Changing an antibody Fv against peptide deformylase

The target is peptide deformylase: MIRPIMTNRTFLSLPSSAATAADAQTAQDLLDTLAAHAHECVGMAANMIGTAKRIIVFDDEGTPRVMFNPEIVSRSGAYEAEEGCLSLPGSRRATRHRTIKVRFEDRDFQPREQTFAGFTAQIIQHEIDHCNGILI

The starting Fv, numbered sequentially along each chain, is: VH: EVQLVESGGGLVQPGGSLRLSCAASGFTLYLVVIHWVRQAPGKGLEWVGLISAYKDSAIYDPKFQDRATISADNSKNTAYLQMNSLRAEDTAVYYCARQVHLSLKYWGQGTLVTVSS VL: DIQMTQSPSSLSASVGDRVTITCRASRDSVSYLNWYQQKPGKAPKVLIYYTDNLAEGVPSRFSGSGSGTDYTLTISSLQPEDFATYYCLQYSRSLATFGQGTKVEIK

Co-folded model of the target and the binder:
Amino acid sequence: MIRPIMTNRTFLSLPSSAATAADAQTAQDLLDTLAAHAHECVGMAANMIGTAKRIIVFDDEGTPRVMFNPEIVSRSGAYEAEEGCLSLPGSRRATRHRTIKVRFEDRDFQPREQTFAGFTAQIIQHEIDHCNGILI
Amino acid sequence: EVQLVESGGGLVQPGGSLRLSCAASGFTLYLVVIHWVRQAPGKGLEWVGLISAYKDSAIYDPKFQDRATISADNSKNTAYLQMNSLRAEDTAVYYCARQVHLSLKYWGQGTLVTVSS
Amino acid sequence: DIQMTQSPSSLSASVGDRVTITCRASRDSVSYLNWYQQKPGKAPKVLIYYTDNLAEGVPSRFSGSGSGTDYTLTISSLQPEDFATYYCLQYSRSLATFGQGTKVEIK
Repeated sequence: MIRPIMTNRTFLSLPSSAATAADAQTAQDLLDTLAAHAHECVGMAANMIGTAKRIIVFDDEGTPRVMFNPEIVSRSGAYEAEEGCLSLPGSRRATRHRTIKVRFEDRDFQPREQTFAGFTAQIIQHEIDHCNGILI
Repeated sequence: EVQLVESGGGLVQPGGSLRLSCAASGFTLYLVVIHWVRQAPGKGLEWVGLISAYKDSAIYDPKFQDRATISADNSKNTAYLQMNSLRAEDTAVYYCARQVHLSLKYWGQGTLVTVSS
Repeated sequence: DIQMTQSPSSLSASVGDRVTITCRASRDSVSYLNWYQQKPGKAPKVLIYYTDNLAEGVPSRFSGSGSGTDYTLTISSLQPEDFATYYCLQYSRSLATFGQGTKVEIK
């Protein structure tokens, strides 16, 4: 189901809690909502649809992907980026890493560890910031 | 391999209609955003609109809003551009393109529409 | 509605020259800015997306920069294969607009 975009800054500032397999419907709603905004948006965290769970979705080089409980376990190649968000006006600067290794559960809630680079890595870092209650 | 192939171009009389196809392969159309872009002979690129097949909705440049319809048939993995009330200035090569990371990464080769009496 | 004005409309340059092409938006509401190269008879090819990200397979002599209303594509050392027309494309509030193009000719 497509969900409204959350814009309450107090809610968005709250760290999200761990997701479980019981959050499968929230992950589907998040995928649906990303698809509805795909012309303007490359990734989302669940708090952006009003559910403070550690779930992100993103455009992995043209293929939508889901991560439950994403955690960056290593990173390299720091740089500065300017980024925007559907939930917030304007843009903001952030330190990002060109290469990251991420531990997560996939859409079937199976544990995965994968290295990401480039713009896809930037998207993932942005959505993890949302999971941590960072207004970015 | 991601591939887009436009078809349905040709000679059309003024006041007529066109229906162009964008056949997709190597990916599922349902999951992506498809854009239509045209280019008149010797002129620049002009954005016509897009479809988000998952939302089942299209967005158009206001110039085309009242006479263009962009649609998709997911069972045929094909997007369409319908334009009515054609004029000579609609003579162009029409491209479809697949969006990745908010850029038009994959393009078809284009199909020529000539509007002439 | 945002209009994009490219400068220059055309230019001639020698192999090895630094080439700069600019796009200016009519107002400060551009969300995303991309650059495309088109050779005669071919479909456009993305060079730069999201202002300064180099697309896959694009030589490092191409770079992008800018913010707000002013965006720049730079070719640091022009090569014979760079003879083409270049377009910027902006996205704003679900609408997209191309600049009118810049034709680069090799002297």

Every structure and every effect on binding described here is predicted by computation, and none has been measured.

VH His101Lys, made on the starting design as the baseline, is expected to be a much weaker binder. In CDR-H3, the histidine lies against the target's Asp59, Glu61 and Phe119, and hydrogen-bonds to Asp59 through both its backbone and its side chain. With lysine, the model finds no reliable placement for the Fv. A positive charge might seem to suit these acidic neighbours, but a flexible chain probably cannot replace the ring's shape and bonding geometry.

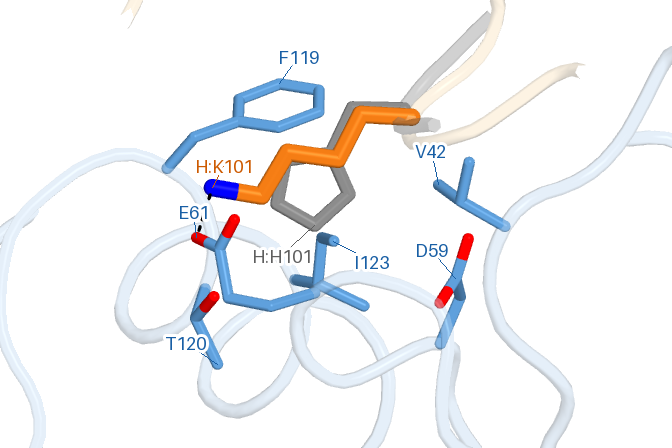
VH His101Lys is shown near target Asp59, Glu61 and Phe119, with the old side chain gray, the new one orange and target residues blue. In every panel, a dashed line is a polar contact in that particular model; the discussion ignores those that don't recur across predictions.

VH Leu50Tyr is far less likely to bind, by the model. The leucine, in CDR-H2, rests against the target's His39, whereas the mutant has no dependable bound structure to inspect. One plausible reading is that the longer, rigid tyrosine does not fit the space beside that histidine.

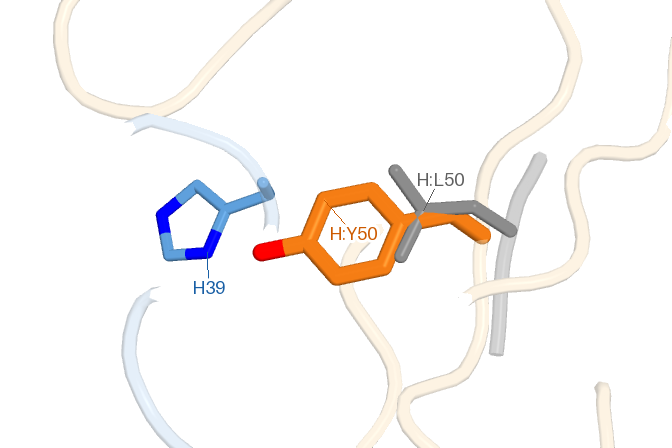
VH Leu50Tyr is shown beside target His39.

VH Ser52Ile is a much better predicted binder and becomes the baseline. The serine in CDR-H2 hydrogen-bonds to the backbone of target Ala35; isoleucine gives up that bond and lies against target Ala36 and His39. Other contacts appear too: VH Val33 reaches target His39, VH Gln99 bonds to that residue's backbone, and VH Tyr54 meets target Ile2. Nonpolar bulk seems to be worth more here than a small polar link, perhaps because it also settles the neighbouring loops.

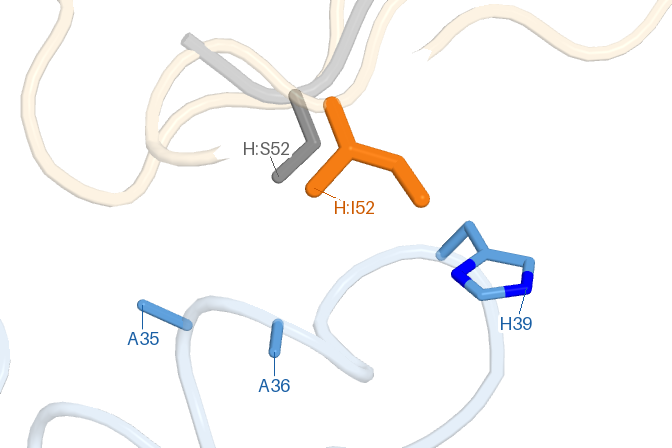
VH Ser52Ile is shown with target Ala35, Ala36 and His39.

VH Leu31Met + VH His101Lys is predicted to be very harmful. In CDR-H1, methionine reaches target Leu34 and Pro64, where leucine has no lasting contact. The lysine forms a salt bridge with target Glu61 and still touches Phe119. However, it loses the histidine's hydrogen bonds, which in this baseline go to target Asp59 and Glu61, along with its packing against Asp59 and Ile123. Given its earlier result alone, the lysine is the likelier cause, and the methionine's effect remains unknown.

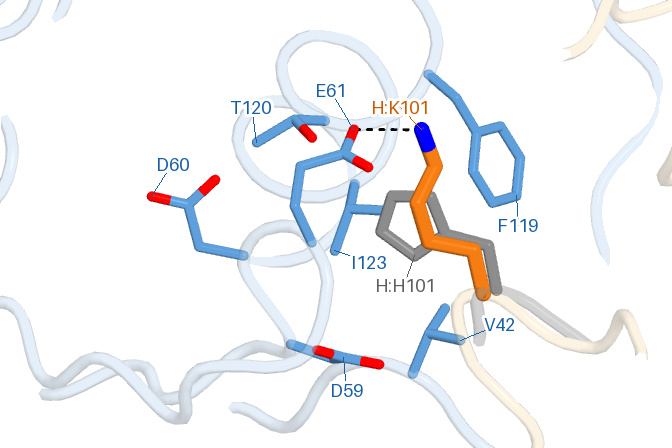
VH His101Lys is shown among target Asp59, Glu61, Phe119 and Ile123.

VH Leu50Thr + VH Leu102Ile gives a far poorer predicted binder. In the baseline, VH Leu50 touches target His39, while VH Leu102 in CDR-H3 covers target Glu40 and Val42. The mutant cannot be placed with confidence. Both new side chains branch close to the backbone, which could spoil the fit to this target loop, but their effects cannot be separated.

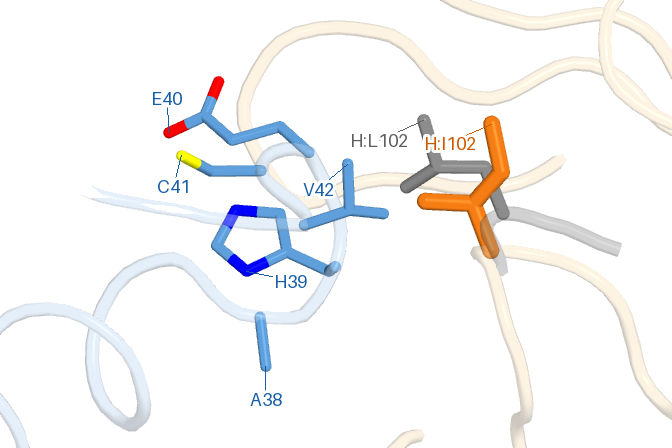
VH Leu102Ile is shown along the target loop from Ala38 to Val42.

With VH Val100His, the Fv is expected to be a much weaker binder. This CDR-H3 valine sits against target Glu61 and Gly62, and replacing it leaves no trustworthy model of the complex. Glycine lets a partner come very near the backbone, so there may be little room for a larger, polar ring.

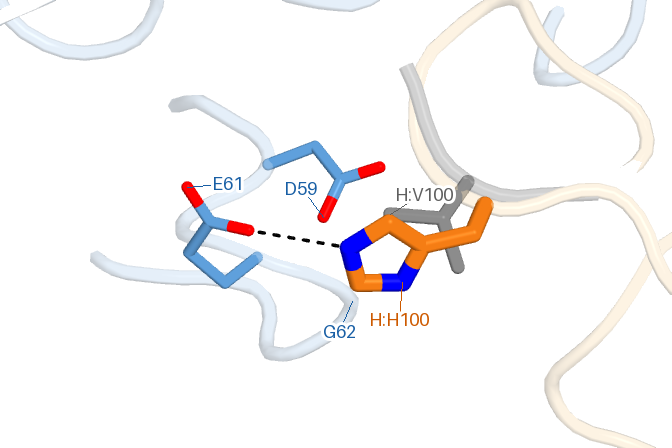
VH Val100His is shown near target Asp59, Glu61 and Gly62.

VH Val33Ser makes binding much less likely, by the model. From CDR-H1, the valine contacts target Ala38 and His39. The serine mutant yields no convincing bound arrangement. Since serine is smaller and more polar, the loss of a snug nonpolar contact is a reasonable explanation.

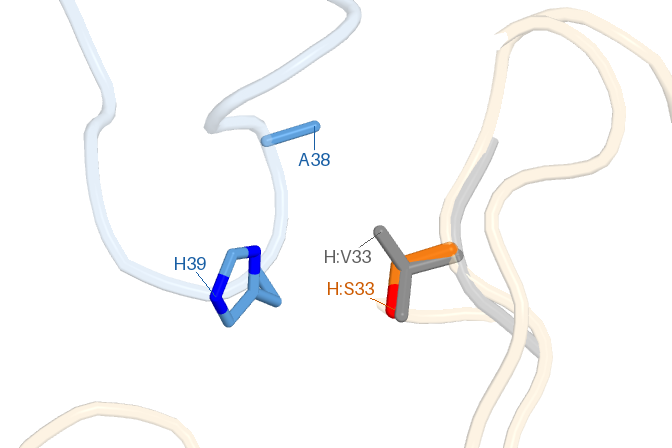
VH Val33Ser, overlaid on the baseline's pose, is shown with target Ala38 and His39.

VH His101Tyr is a poorer predicted binder. Tyrosine keeps much of what histidine does, bonding to the backbone of target Asp59 and Glu61 and touching those residues, Phe119 and Ile123. It adds a hydrogen bond to target Thr120, and VH Tyr30 and VH Leu31 pick up contacts. Yet the bond from its own backbone to target Asp59 disappears, and both VH Arg98 and VH Val100 lose their hold on target Gly62. A ring appears to suit this site better than lysine does, but the larger ring may displace CDR-H3.

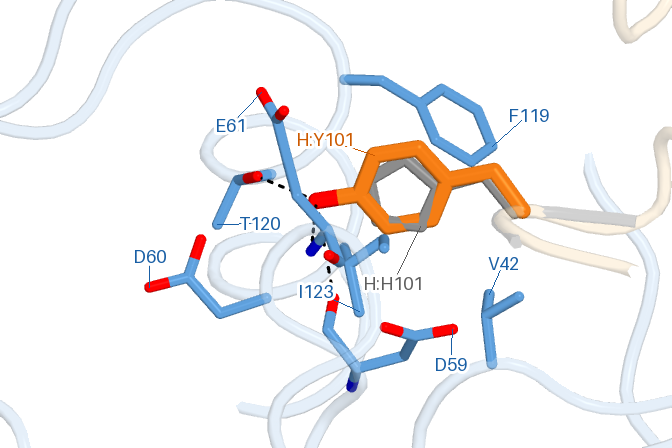
VH His101Tyr is shown with target Asp59, Glu61, Phe119, Thr120 and Ile123.

VH Tyr54Trp + VH Gln99Tyr is predicted to be severely harmful. In CDR-H2, VH Tyr54 lies against target Ile2, Asp32 and Ala35 and hydrogen-bonds to Asp32. In CDR-H3, VH Gln99 bonds to the backbone of target Ala38 and His39. The mutant's position on the target is unresolved. Both changes add bulk and one removes an amide suited to backbone bonding, so either could be responsible.

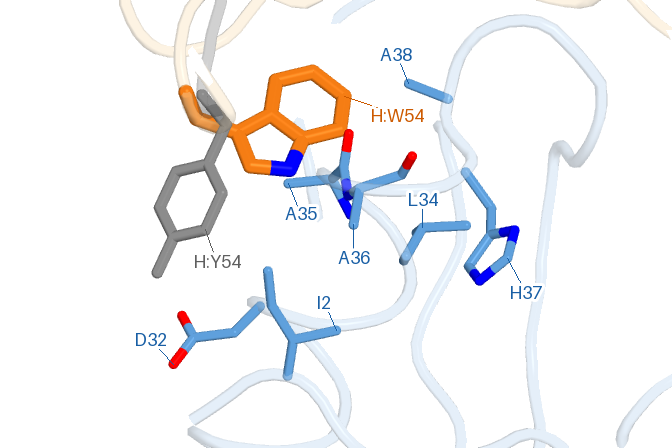
VH Tyr54Trp, overlaid on the baseline's pose, is shown near target Ile2, Asp32, Ala35 and Ala36.

VH Lys55Trp is expected to be a far weaker binder. The CDR-H2 lysine leans on Ala36 in a target helix, a reminder that lysine's hydrocarbon stem can provide packing. With tryptophan the model settles on no reliable complex, possibly because the broad ring cannot lie where a slender, flexible chain does.

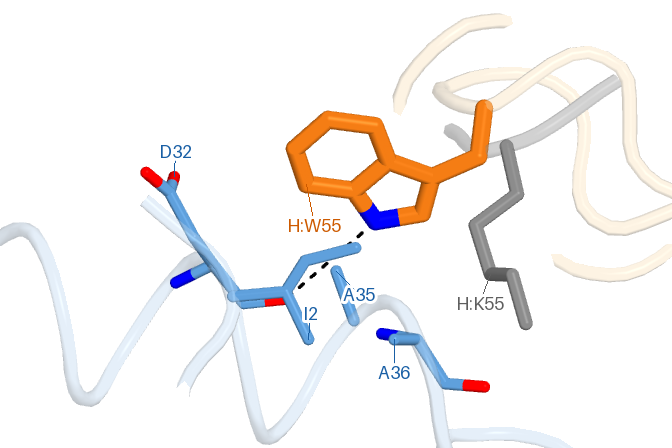
VH Lys55Trp is shown with target Ile2, Asp32, Ala35 and Ala36.

VH Lys105Asn is much less likely to bind, by the model. The CDR-H3 lysine forms a salt bridge with target Glu61, whereas the shorter, neutral asparagine makes no persistent contact. VH Gln99 also loses its hydrogen bond and packing with target His39. This suggests that the charge pair both attracts the target and helps position the rest of the loop.

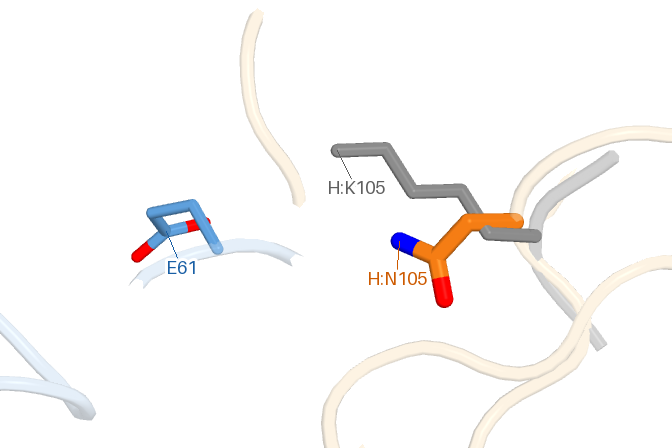
VH Lys105Asn is shown beside target Glu61.

VH Ile52Leu + VH Tyr54Ile produces a much poorer predicted binder. Leucine still touches target Ala36 and His39. The new isoleucine at VH 54 lies along target Asp32, Ala35 and Ala36, but lacks the tyrosine's reach to Ile2 and its hydrogen bond to Asp32. Farther away, VH Gln99 lets go of target His39, and the salt bridge from VH Lys105 to target Glu61 breaks. Reshaping CDR-H2 thus seems to disturb CDR-H3, though neither change can be blamed alone.

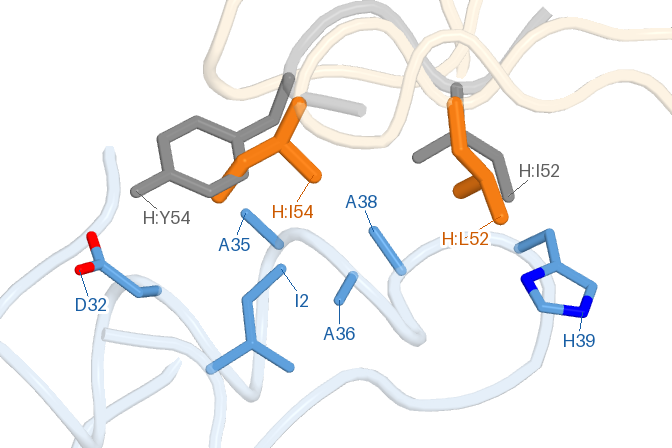
VH Ile52Leu + VH Tyr54Ile is shown with target Ile2, Asp32, Ala35, Ala36 and His39.

VH Tyr30Phe is predicted to be harmless, with no clear gain, and is not carried forward. Neither ring at this CDR-H1 position stays in contact with the target, which fits the hydroxyl being dispensable. A hydrogen bond appears between VL Tyr50 and the backbone of target Glu82 without noticeably shifting the outcome.

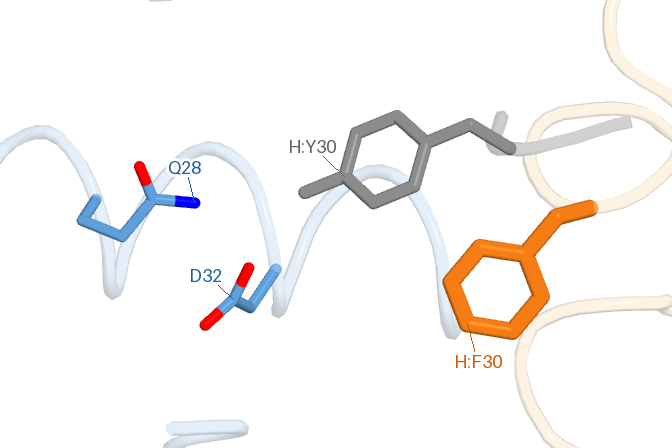
VH Tyr30Phe is shown with target Gln28 and Asp32.

VL Arg93Lys is about as likely to bind as the baseline, by the model, so the arginine stays. The change preserves the positive charge at a CDR-L3 position where neither residue steadily engages the target. Nearby, VL Tyr91 gains contact with target His39 and Glu40, including a hydrogen bond to the His39 backbone. Why these additions bring no benefit is not evident from the contacts.

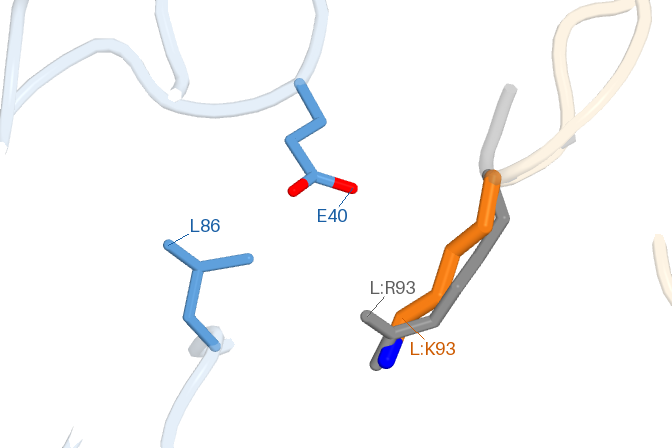
VL Arg93Lys is shown with target Glu40 and Leu86.

VH Val33Gly + VL Tyr49Phe is expected to be a much weaker binder. Glycine removes the side chain that meets target Ala38 and His39, while phenylalanine removes only a hydroxyl from a framework residue resting on target Phe119. No credible complex emerges. The earlier serine mutant makes the loss of valine a natural suspect, but the VL change is not tested alone.

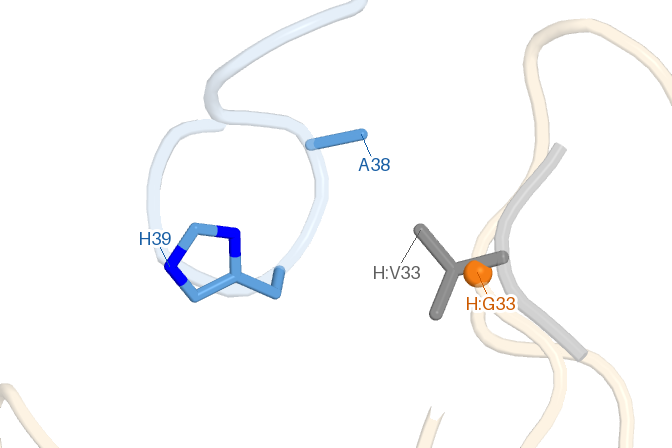
VH Val33Gly is shown beside target Ala38 and His39.

VH Tyr54Phe + VL Asn53Phe is predicted to be helpful, and both changes join VH Ser52Ile in the baseline. VH Phe54 gives up the hydrogen bond to target Asp32, keeps its packing against Ile2, Asp32 and Ala35, and adds Ala36. In CDR-L2, the asparagine only grazes target Phe119, whereas phenylalanine nestles against target Tyr79, Gly118, Phe119 and Gln122. Covering this partly aromatic patch is an appealing explanation, although no mutant separates the two changes. VL Tyr50 also bonds to the backbone of target Glu82, as it does without benefit in the VH Tyr30Phe mutant.

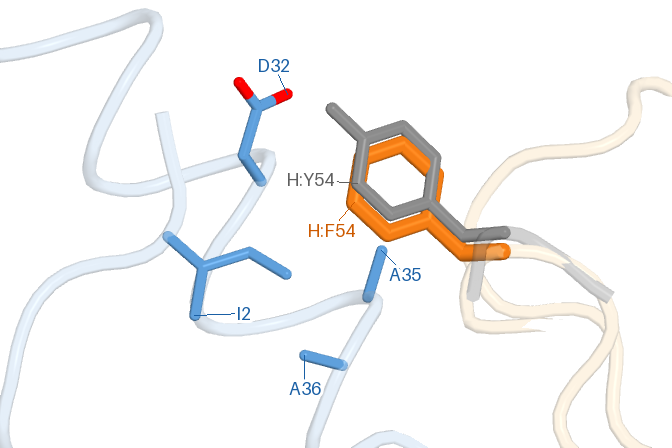
VH Tyr54Phe is shown with target Ile2, Asp32, Ala35 and Ala36.

VH Leu31Ile leaves predicted binding about the same and is not kept. In this baseline the CDR-H1 leucine only brushes target Ala35 and Pro64, while isoleucine makes firmer contact with Pro64. Exchanging similar nonpolar side chains at the rim of the interface appears to matter little.

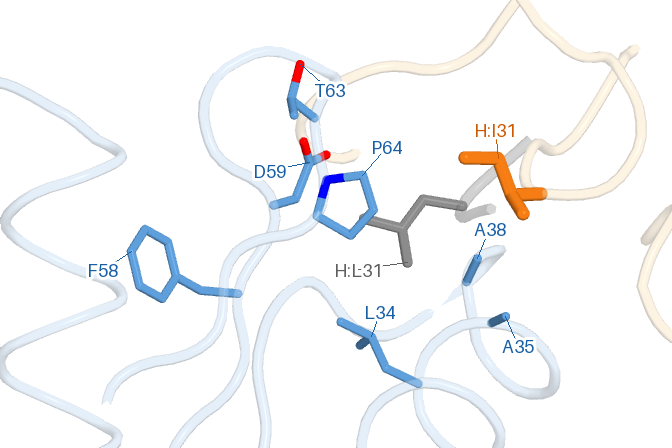
VH Leu31Ile is shown near target Leu34, Ala35 and Pro64.

The best design overall carries VH Ser52Ile + VH Tyr54Phe + VL Asn53Phe. It is expected to be a much stronger binder than the starting Fv, and its interface is modelled with confidence.

Its sequence is: VH: EVQLVESGGGLVQPGGSLRLSCAASGFTLYLVVIHWVRQAPGKGLEWVGLIIAFKDSAIYDPKFQDRATISADNSKNTAYLQMNSLRAEDTAVYYCARQVHLSLKYWGQGTLVTVSS VL: DIQMTQSPSSLSASVGDRVTITCRASRDSVSYLNWYQQKPGKAPKVLIYYTDFLAEGVPSRFSGSGSGTDYTLTISSLQPEDFATYYCLQYSRSLATFGQGTKVEIK

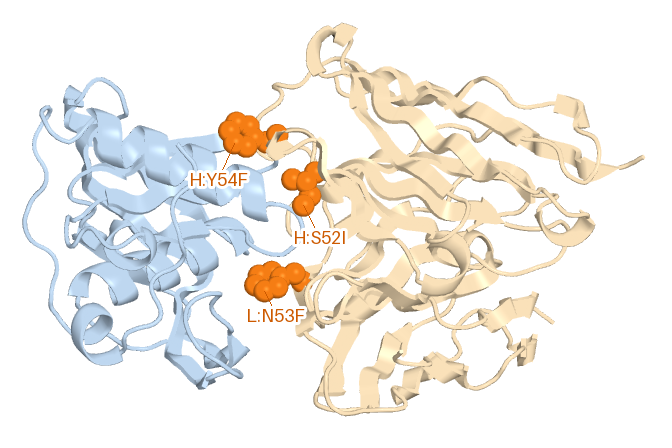
The whole final complex is shown with the target pale blue, the binder pale orange and the side chains that differ from the start as orange spheres.

Against this target, the predictions favor closely fitted nonpolar side chains along the helix bearing Asp32, Ala35 and Ala36 and the following loop around His39. The clearest case is isoleucine at VH 52, supported by VH Val33 and VH Leu50, with the slender VH Lys55 alongside. VH Gln99 supplies backbone hydrogen bonds and VH Leu102 adds packing, though each is changed only as part of a pair. Phenylalanines at VH 54 and VL 53 are favored together, one on that helix and the other on the patch around target Tyr79 and Phe119.

At the target's acidic stretch from Asp59 to Gly62, the predictions favor precise polar contacts from CDR-H3: histidine at VH 101 for hydrogen bonds and ring packing, lysine at VH 105 for the salt bridge to target Glu61, and a compact valine at VH 100 beside them. They argue against bulky rings at VH 50, 55 and 100, against shrinking VH Val33, and against trading VH His101 for lysine or tyrosine. Conservative changes at VH 30, VH 31 and VL 93 are tolerated but offer little. Overall, the better predicted binders add nonpolar contact while leaving the CDR-H3 hydrogen bonds and salt bridge in place.